Target, a bacterial SpoU-type tRNA/rRNA methyltransferase domain protein: MNVAIENWQHDFNIGSIVRTANAFNVGGVHIVGRRRWNRRGAMVTDRYVHVQHHPDVDAFAAWAGEEGLSIVGVDNLPGAVPLESTPLPRDTVLLFGQEGPGLTDEAARVCELMVAIAQFGSTRSINAGAAAAIAMHAWIREHADLSSVEY

Starting design, a 92-residue minibinder: SPTLTLEELRRLLRILSERKGMDREIAASVLRDAEEFLREEGEEEVDMYDVAFVMFLKYVAAGREEEFLDMFGVSRGGSPEEVVREMRRILQ

Predicted starting complex, target first:
């Protein structure tokens, strides 16, 4: 399972996403959109997590196709199905949008599946890091081999 | 967008390593990534916000995010702008 963020804003909130991804030993973290330095990919090659950059949505979708990954968007868009009751593909890249605007229309169009996280309060604003943690855990709950985990 | 030449980046990383406790392996990794980027793109300067971002991600990946924040005097709620401002101050 991989995780991707479209149009990441210039803030340090991505640190929680990377830390959570590392804790779950996900395949990689991907940044989609406008970062000049990392156009070649593979910005961080540490032993825990690998961060890659994709210059736009089309490049990201091409990469996912080559890797045999299904793109699953996580956003509260019309037509999204409930994350809590929807099976996720085993070979998945979870795609998140930035806080506020969420995923672009272009990003939504490359998603094989769009899921929404249930929110029961009067405010429909969930932090992008929290959304990522919830969606990653949903995949872990369904697919991870728990025989090797240490508590 | 403020930029750095490779010479300026090398000087920045040296100062951070000598005076702010920057991990020398991470500093070398940042420099190698920048050299490779400049060669591949045929460019002569790197964006300071990209430098801040790359340093941050390498520290987060190593489980050492707090060291990065302390190095630049930035809280977890802070911004890359604060880091870039400190980088410019260090080079002047």
């Amino acid at each position: 399972m991989n995780v991707a963020i479209e149009n990441w804003q210039h803030d340090f909130n991505i640190g929680s996403i990377v830390r959570t991804a590392n804790a779950f030993n996900v395949g990689g973290v991907h940044i989609v959109g406008r970062r000049r330095w990392n156009r070649r990919g593979a910005m961080v090659t540490d032993r825990y997590v690998h961060v890659q950059h994709h210059p736009d949505v089309d490049a990201f979708a091409a990469w996912a196709g080559e890797e045999g990954l299904s793109i699953v968007g996580v956003d509260n868009l019309p037509g999204a199905v409930p994350l809590e009751s929807t099976p996720l593909p085993r070979d998945t890249v979870l795609l998140f949008g930035q806080e506020g605007p969420g995923l672009t229309d272009e990003a939504a169009r490359v998603c094989e599946l769009m899921v929404a996280i249930a929110q029961f309060g009067s405010t429909r604003s969930i932090n992008a890091g929290a959304a990522a943690a919830i969606a990653m855990h949903a995949w872990i709950r369904e697919h991870a081999d728990l025989s090797s985990v240490e508590y | 967008s403020p930029t750095l030449t490779l010479e300026e980046l090398r000087r920045l990383l040296r100062i951070l390593s000598e005076r702010k406790g920057m991990d020398r392996e991470i500093a070398a990794s940042v420099l190698r990534d920048a050299e490779e980027f400049l060669r591949e793109e045929g460019e002569e300067e790197v964006d300071m916000y990209d430098v801040a971002f790359v340093m941050f991600l390498k520290y987060v990946a190593a489980g050492r995010e707090e060291e990065f924040l302390d190095m630049f005097g930035v809280s977890r709620g802070g911004s890359p702008e604060e880091v870039v401002r400190e980088m410019r101050r260090i080079l002047q």

The site spans a target helix bearing Phe12, Gly15, Val18 and Arg19, and loops bearing Trp8, His10, Trp37 and Met43. The binder lays helix 3 across it, with helix 2 beside target Trp37 and helices 4 and 5 around target Phe12. All structures and effects here are predicted, and none comes from a binding measurement. Each round mutates the incumbent, the best binder so far.

Round 1 changes Phe37 to Val in helix 2 and Asp50 to Ser in helix 3. The pair is predicted to be harmless but no improvement, so the incumbent stays. Val37 gives up packing against target Arg36 and Trp37, and Ser50 loses a salt bridge to target Arg35 while keeping the hydrogen bond to the target's Trp37 backbone. The binder shifts, and new contacts with target Arg39 and Arg40 may compensate.

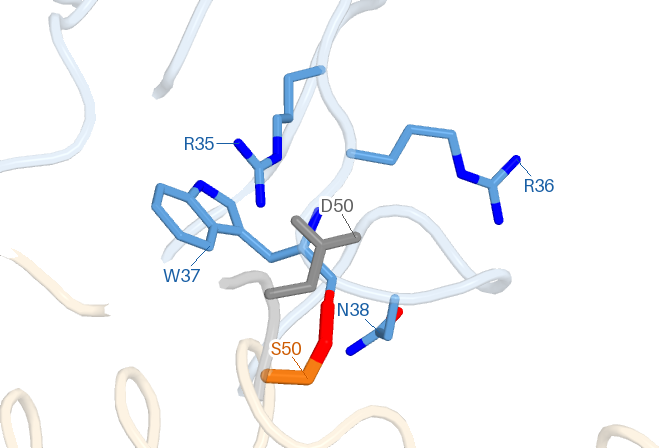
Asp50 to Ser, with the old side chain gray, the new one orange, and target Arg35, Arg36, Trp37 and Asn38 blue. Each close-up shows one of several predicted models, with close polar atoms joined by dashes; the text follows the consensus of the predictions, so the two can differ.

Round 2 takes Asp33 to Leu, Asp50 to Glu and Phe56 to Ile. The predicted effect is negative. In the incumbent, both aspartates touch target Trp37, and Phe56 in helix 3 covers target Phe12, Ile14 and Gly15. The variant cannot be placed reliably, so the cause is unclear.

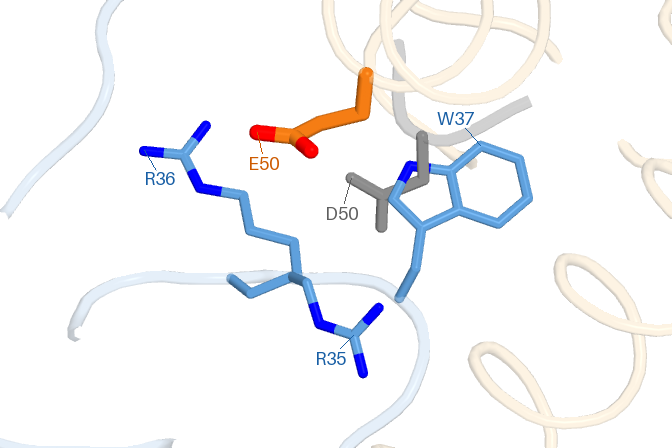
Asp50 to Glu, with target Arg35, Arg36 and Trp37.

Round 3, Phe53 to Gly with Glu65 to Ser, is predicted to be harmful. It removes a helix 3 ring that contacts target Trp8, Ile31, Arg35 and Met43, and a helix 4 salt bridge to target Arg19. Glycine may also loosen the helix, though there is no dependable model of the complex to check.

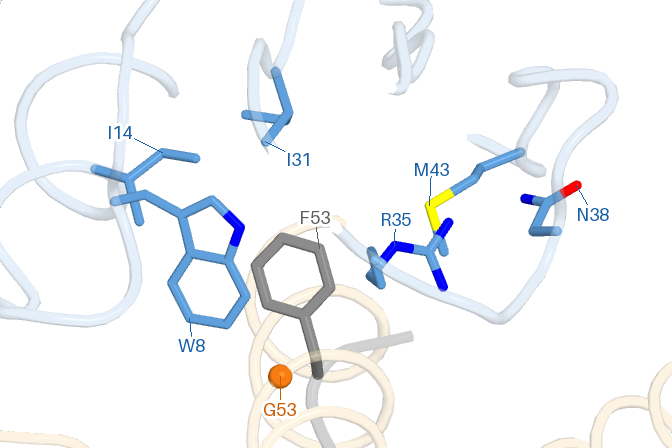
Phe53 to Gly among target Trp8, Ile14, Ile31, Arg35 and Met43.

Round 4 combines Tyr49 to Met, Leu69 to Tyr and Glu81 to Asp. The predicted effect is positive, and all three carry forward. Tyr69 in helix 4 meets target Phe12 as leucine does, perhaps with better ring-to-ring packing. Met49 and Asp81 have no stable partners, while binder Phe53 gains target His10, Asp11 and Phe12. No one mutation can take the credit.

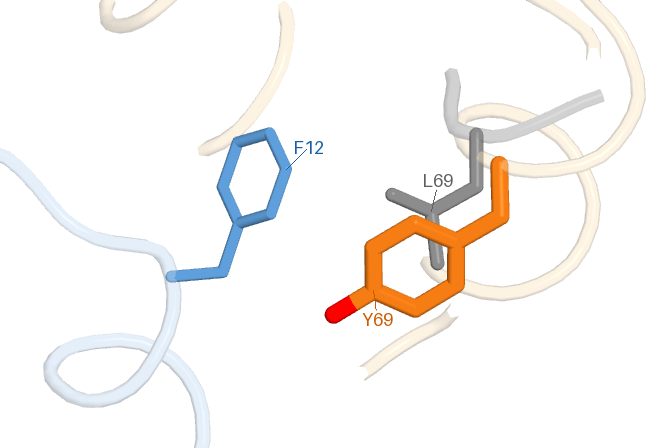
Leu69 to Tyr beside target Phe12.

In round 5, Phe37 to Tyr and Val54 to Lys are together predicted to be harmful. Position 37 moves from target Asn38 to Trp37, and position 54 in helix 3 keeps target Trp37 and adds Met43. A charge between these hydrophobic side chains may be costly, and binder Phe53 also loses target Trp8 and Asp11.

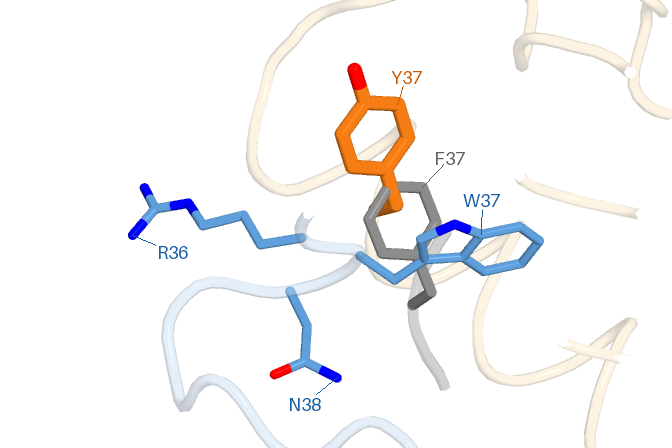
Phe37 to Tyr, with target Arg36, Trp37 and Asn38.

Round 6 changes Asp50 to Tyr, Phe56 to Trp and Val60 to Ile, all in helix 3. The predicted effect is strongly negative. The incumbent's Asp50 pairs with target Arg34, while its Phe56 and Val60 lie against target Gly15. Larger side chains may not fit so close to the target's backbone, but the variant's placement is too uncertain to tell.

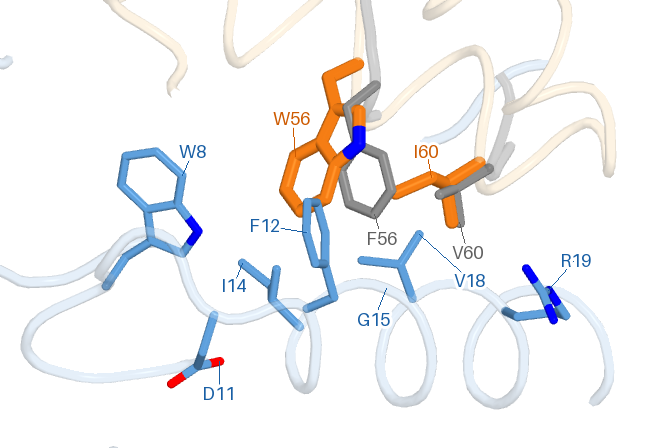
Phe56 to Trp and Val60 to Ile, with target Phe12, Gly15, Val18 and Arg19.

Round 7 brings Glu65 to Ser, Tyr69 to Leu and Ser75 to Asn, a set predicted to be very harmful. No reliable pose emerges. Loop residue Ser75 has no lasting target contact in the incumbent, so the likelier causes are losing the charge that pairs with target Arg19 and the ring beside target Phe12.

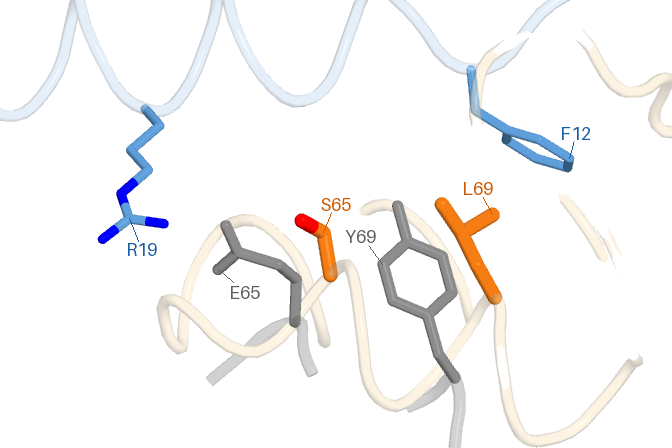
Tyr69 to Leu and Glu65 to Ser, with target Phe12 and Arg19.

Round 8 tries Phe53 to Ser, Ala61 to Glu and Tyr69 to Leu, with a strongly negative predicted effect. Two rings that touch target Phe12 disappear, and a charge replaces the small helix 3 residue next to target Asn22 and Tyr48. Any of these could matter, as the new arrangement is unresolved.

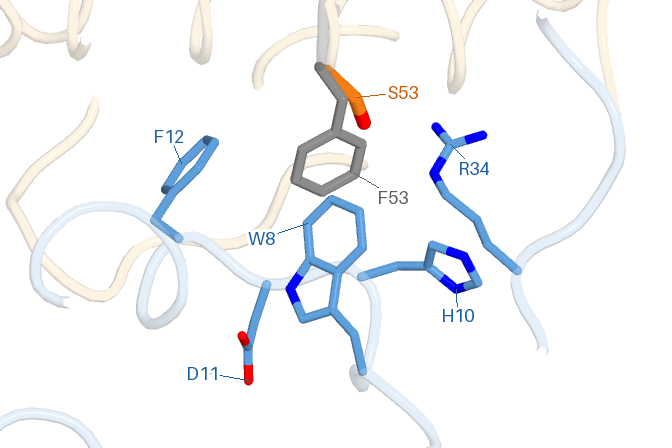
Phe53 to Ser, laid onto the earlier design's pose, with target Trp8, His10, Asp11 and Phe12.

Round 9, Glu43 to Asp with Ala61 to Val, is predicted to be helpful and becomes the incumbent. The binder shifts, and loop position 43, previously unengaged, forms a salt bridge with target Arg39. Val61 only grazes target Val18 and Asn22, without alanine's backbone hydrogen bond to the latter or its packing against target Tyr48. The salt bridge may contribute, but the contacts explain the gain poorly.

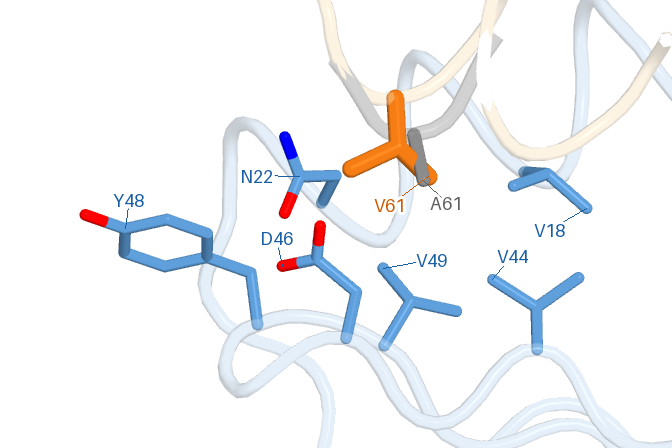
Ala61 to Val, with target Val18, Asn22, Val44 and Tyr48.

Round 10 changes Val60 to Ala and Val61 to Ala. Here the predicted effect is negative. Ala60 keeps target Gly15 but no longer reaches target Val18 or Arg19, and the shifted binder loses its salt bridge to target Arg39. Ala61 recovers the hydrogen bond to target Asn22, which apparently does not make up for these losses.

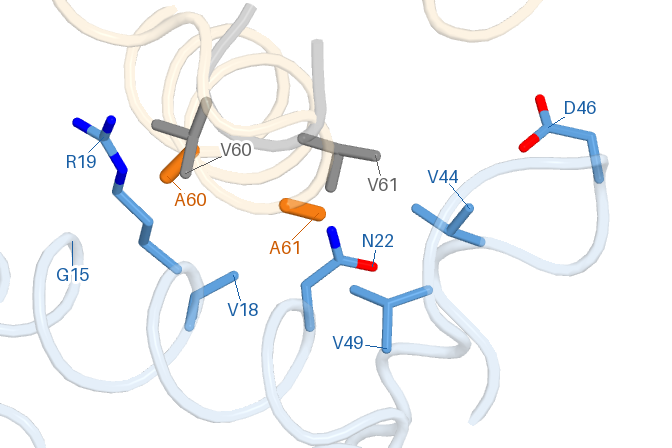
Val60 to Ala and Val61 to Ala, with target Gly15, Val18, Arg19 and Asn22.

Round 11 pairs Phe53 to Asn with Arg76 to Asp and is predicted to be very harmful. In the incumbent, loop residue Arg76 merely brushes target Phe12, whereas Phe53 rests against target Trp8, His10, Asp11 and Phe12. A small polar group in place of that ring is the likelier problem, although the variant has no trustworthy pose.

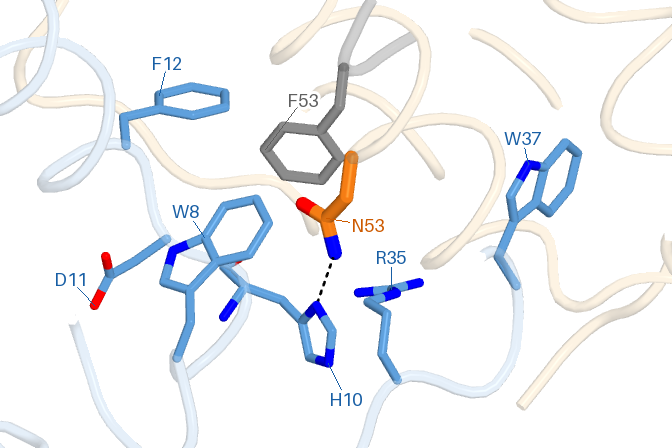
Phe53 to Asn, with target Trp8, His10, Asp11 and Phe12.

In round 12, Val54 to Thr and Phe56 to Met have a negative predicted effect. Met56 keeps target Phe12 but loses Gly15, where a flat ring probably fits better. Position 54 exchanges a faint contact with target Val44 for packing against Trp37. The binder moves, separating its Phe53 from target Trp8 and Asp11 and its Asp43 from target Arg39.

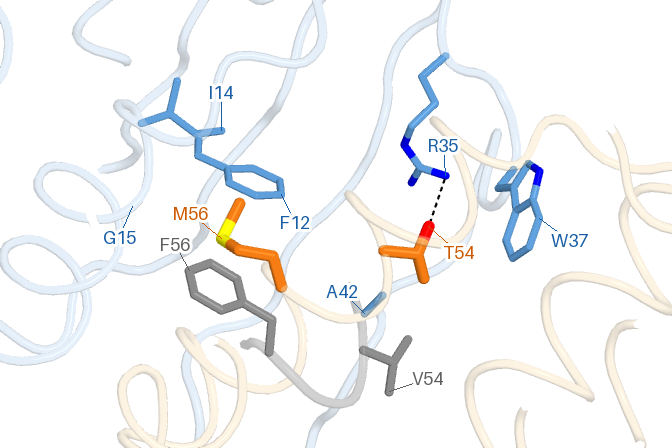
Phe56 to Met and Val54 to Thr, with target Phe12, Ile14, Gly15 and Trp37.

Round 13 takes Asp33 to Glu, Phe68 to Asn and Pro80 to Glu. The predicted effect is strongly negative. Position 68 in helix 4 lets go of target Phe12, and position 80 in helix 5 trades target Asp11 and Phe12 for a salt bridge to Arg34. Glu33 reaches target Trp37 in the shifted pose, but uncovering the target's Phe12 plausibly outweighs these gains.

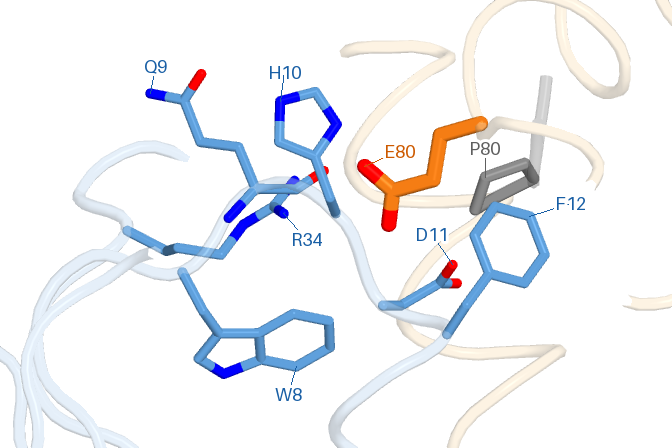
Pro80 to Glu, with target His10, Asp11, Phe12 and Arg34.

Round 14, Leu57 to Ala with Tyr69 to Glu, is predicted to be very harmful. It shortens the helix 3 side chain that meets target Val18 and puts an acid where a ring meets target Phe12. Both probably erode hydrophobic packing, though the variant's own contacts cannot be assigned.

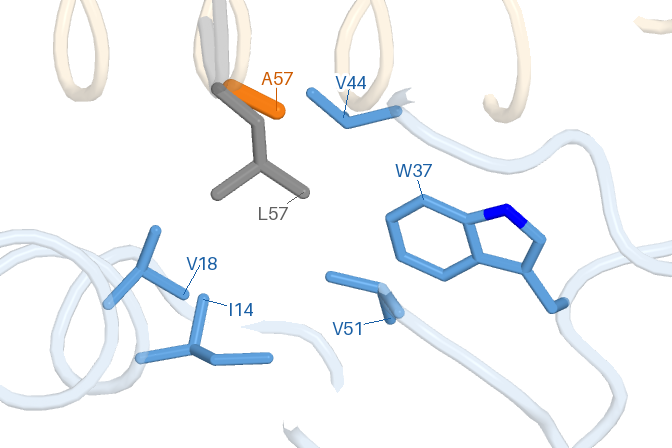
Leu57 to Ala, laid onto the earlier design's pose, with target Ile14, Val18, Trp37 and Val51.

Round 15 changes Phe37 to Tyr and Pro80 to Leu. The predicted effect is positive, and both join the incumbent. Leu80 keeps target Phe12, exchanges target Asp11 for Trp8, and makes a backbone-to-backbone hydrogen bond with target His10, plausibly through the amide hydrogen that proline lacks. Position 37 moves from target Arg40 to Met43. Tyr37 also appears in the unsuccessful round 5, so its own contribution is uncertain.

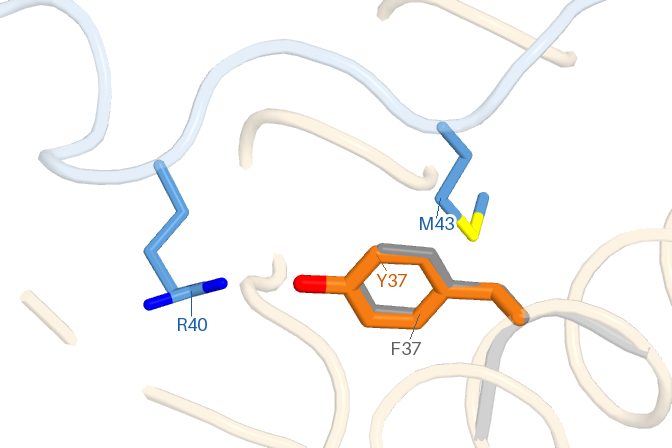
Phe37 to Tyr, with the old binder laid onto the new pose beside target Arg40 and Met43.

Round 16 makes Leu80 to Asp and Asp81 to Glu, which together are predicted to be very harmful. Asp80 keeps the backbone bond to target His10 and pairs with target Arg34, but loses the packing against target Trp8 and Phe12. Glu81 drops the shorter acid's hydrogen bond to target His10 and salt bridge to target Arg36. Either loss could account for the decline.

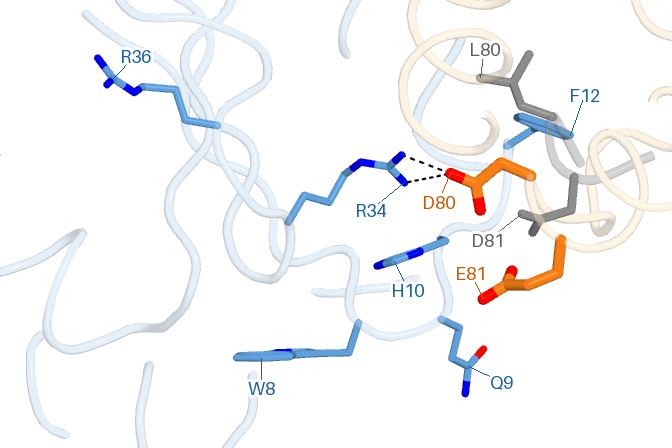
Leu80 to Asp and Asp81 to Glu, with target Trp8, His10, Phe12, Arg34 and Arg36.

The best design overall comes from round 15: SPTLTLEELRRLLRILSERKGMDREIAASVLRDAEEYLREEGDEEVDMMDVAFVMFLKYVVAGREEEFYDMFGVSRGGSLDEVVREMRRILQ

It carries Phe37 to Tyr, Glu43 to Asp, Tyr49 to Met, Ala61 to Val, Leu69 to Tyr, Pro80 to Leu and Glu81 to Asp. It is predicted to be far better than the start, and its interface is modelled with confidence.

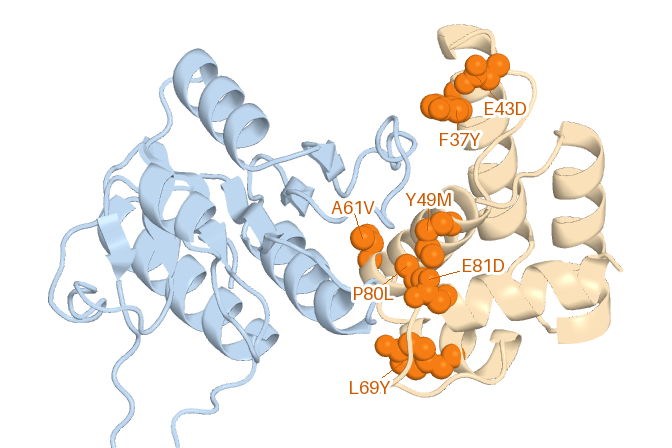
The final complex, with the target pale blue, the binder pale orange and side chains that differ from the start as orange spheres.

The predictions favor a binder that encloses target Phe12 in aromatic and hydrophobic side chains, here Phe56, Phe68, Tyr69, Val74, Leu80 and Val83. Along helix 3, they favor a ring at 53 against target Trp8, Ile14, Ile31, Trp37 and Val51, and medium aliphatic residues at 57 and 60 against target Val18, Gly15 and Arg19. Binder Tyr37, Val46 and Val54 cover target Met43.

Around this core, the favored design pairs Glu65 with target Arg19, Glu41 with target Arg40, and Asp81 with target His10 and Arg36, and bonds its backbone at 80 to target His10. The salt bridge from binder Asp43 to target Arg39 is gone in that design and seems dispensable.

Because mutations always come in groups, what to avoid is an inference. The predictions disfavor small or polar residues at binder positions 53 and 68, charges at 54, 69 and 80, alanine at 57 or 60, and replacing Phe56 or Glu65. In particular, they favor keeping the packing around target Phe12 over gaining a salt bridge from binder position 80 to target Arg34.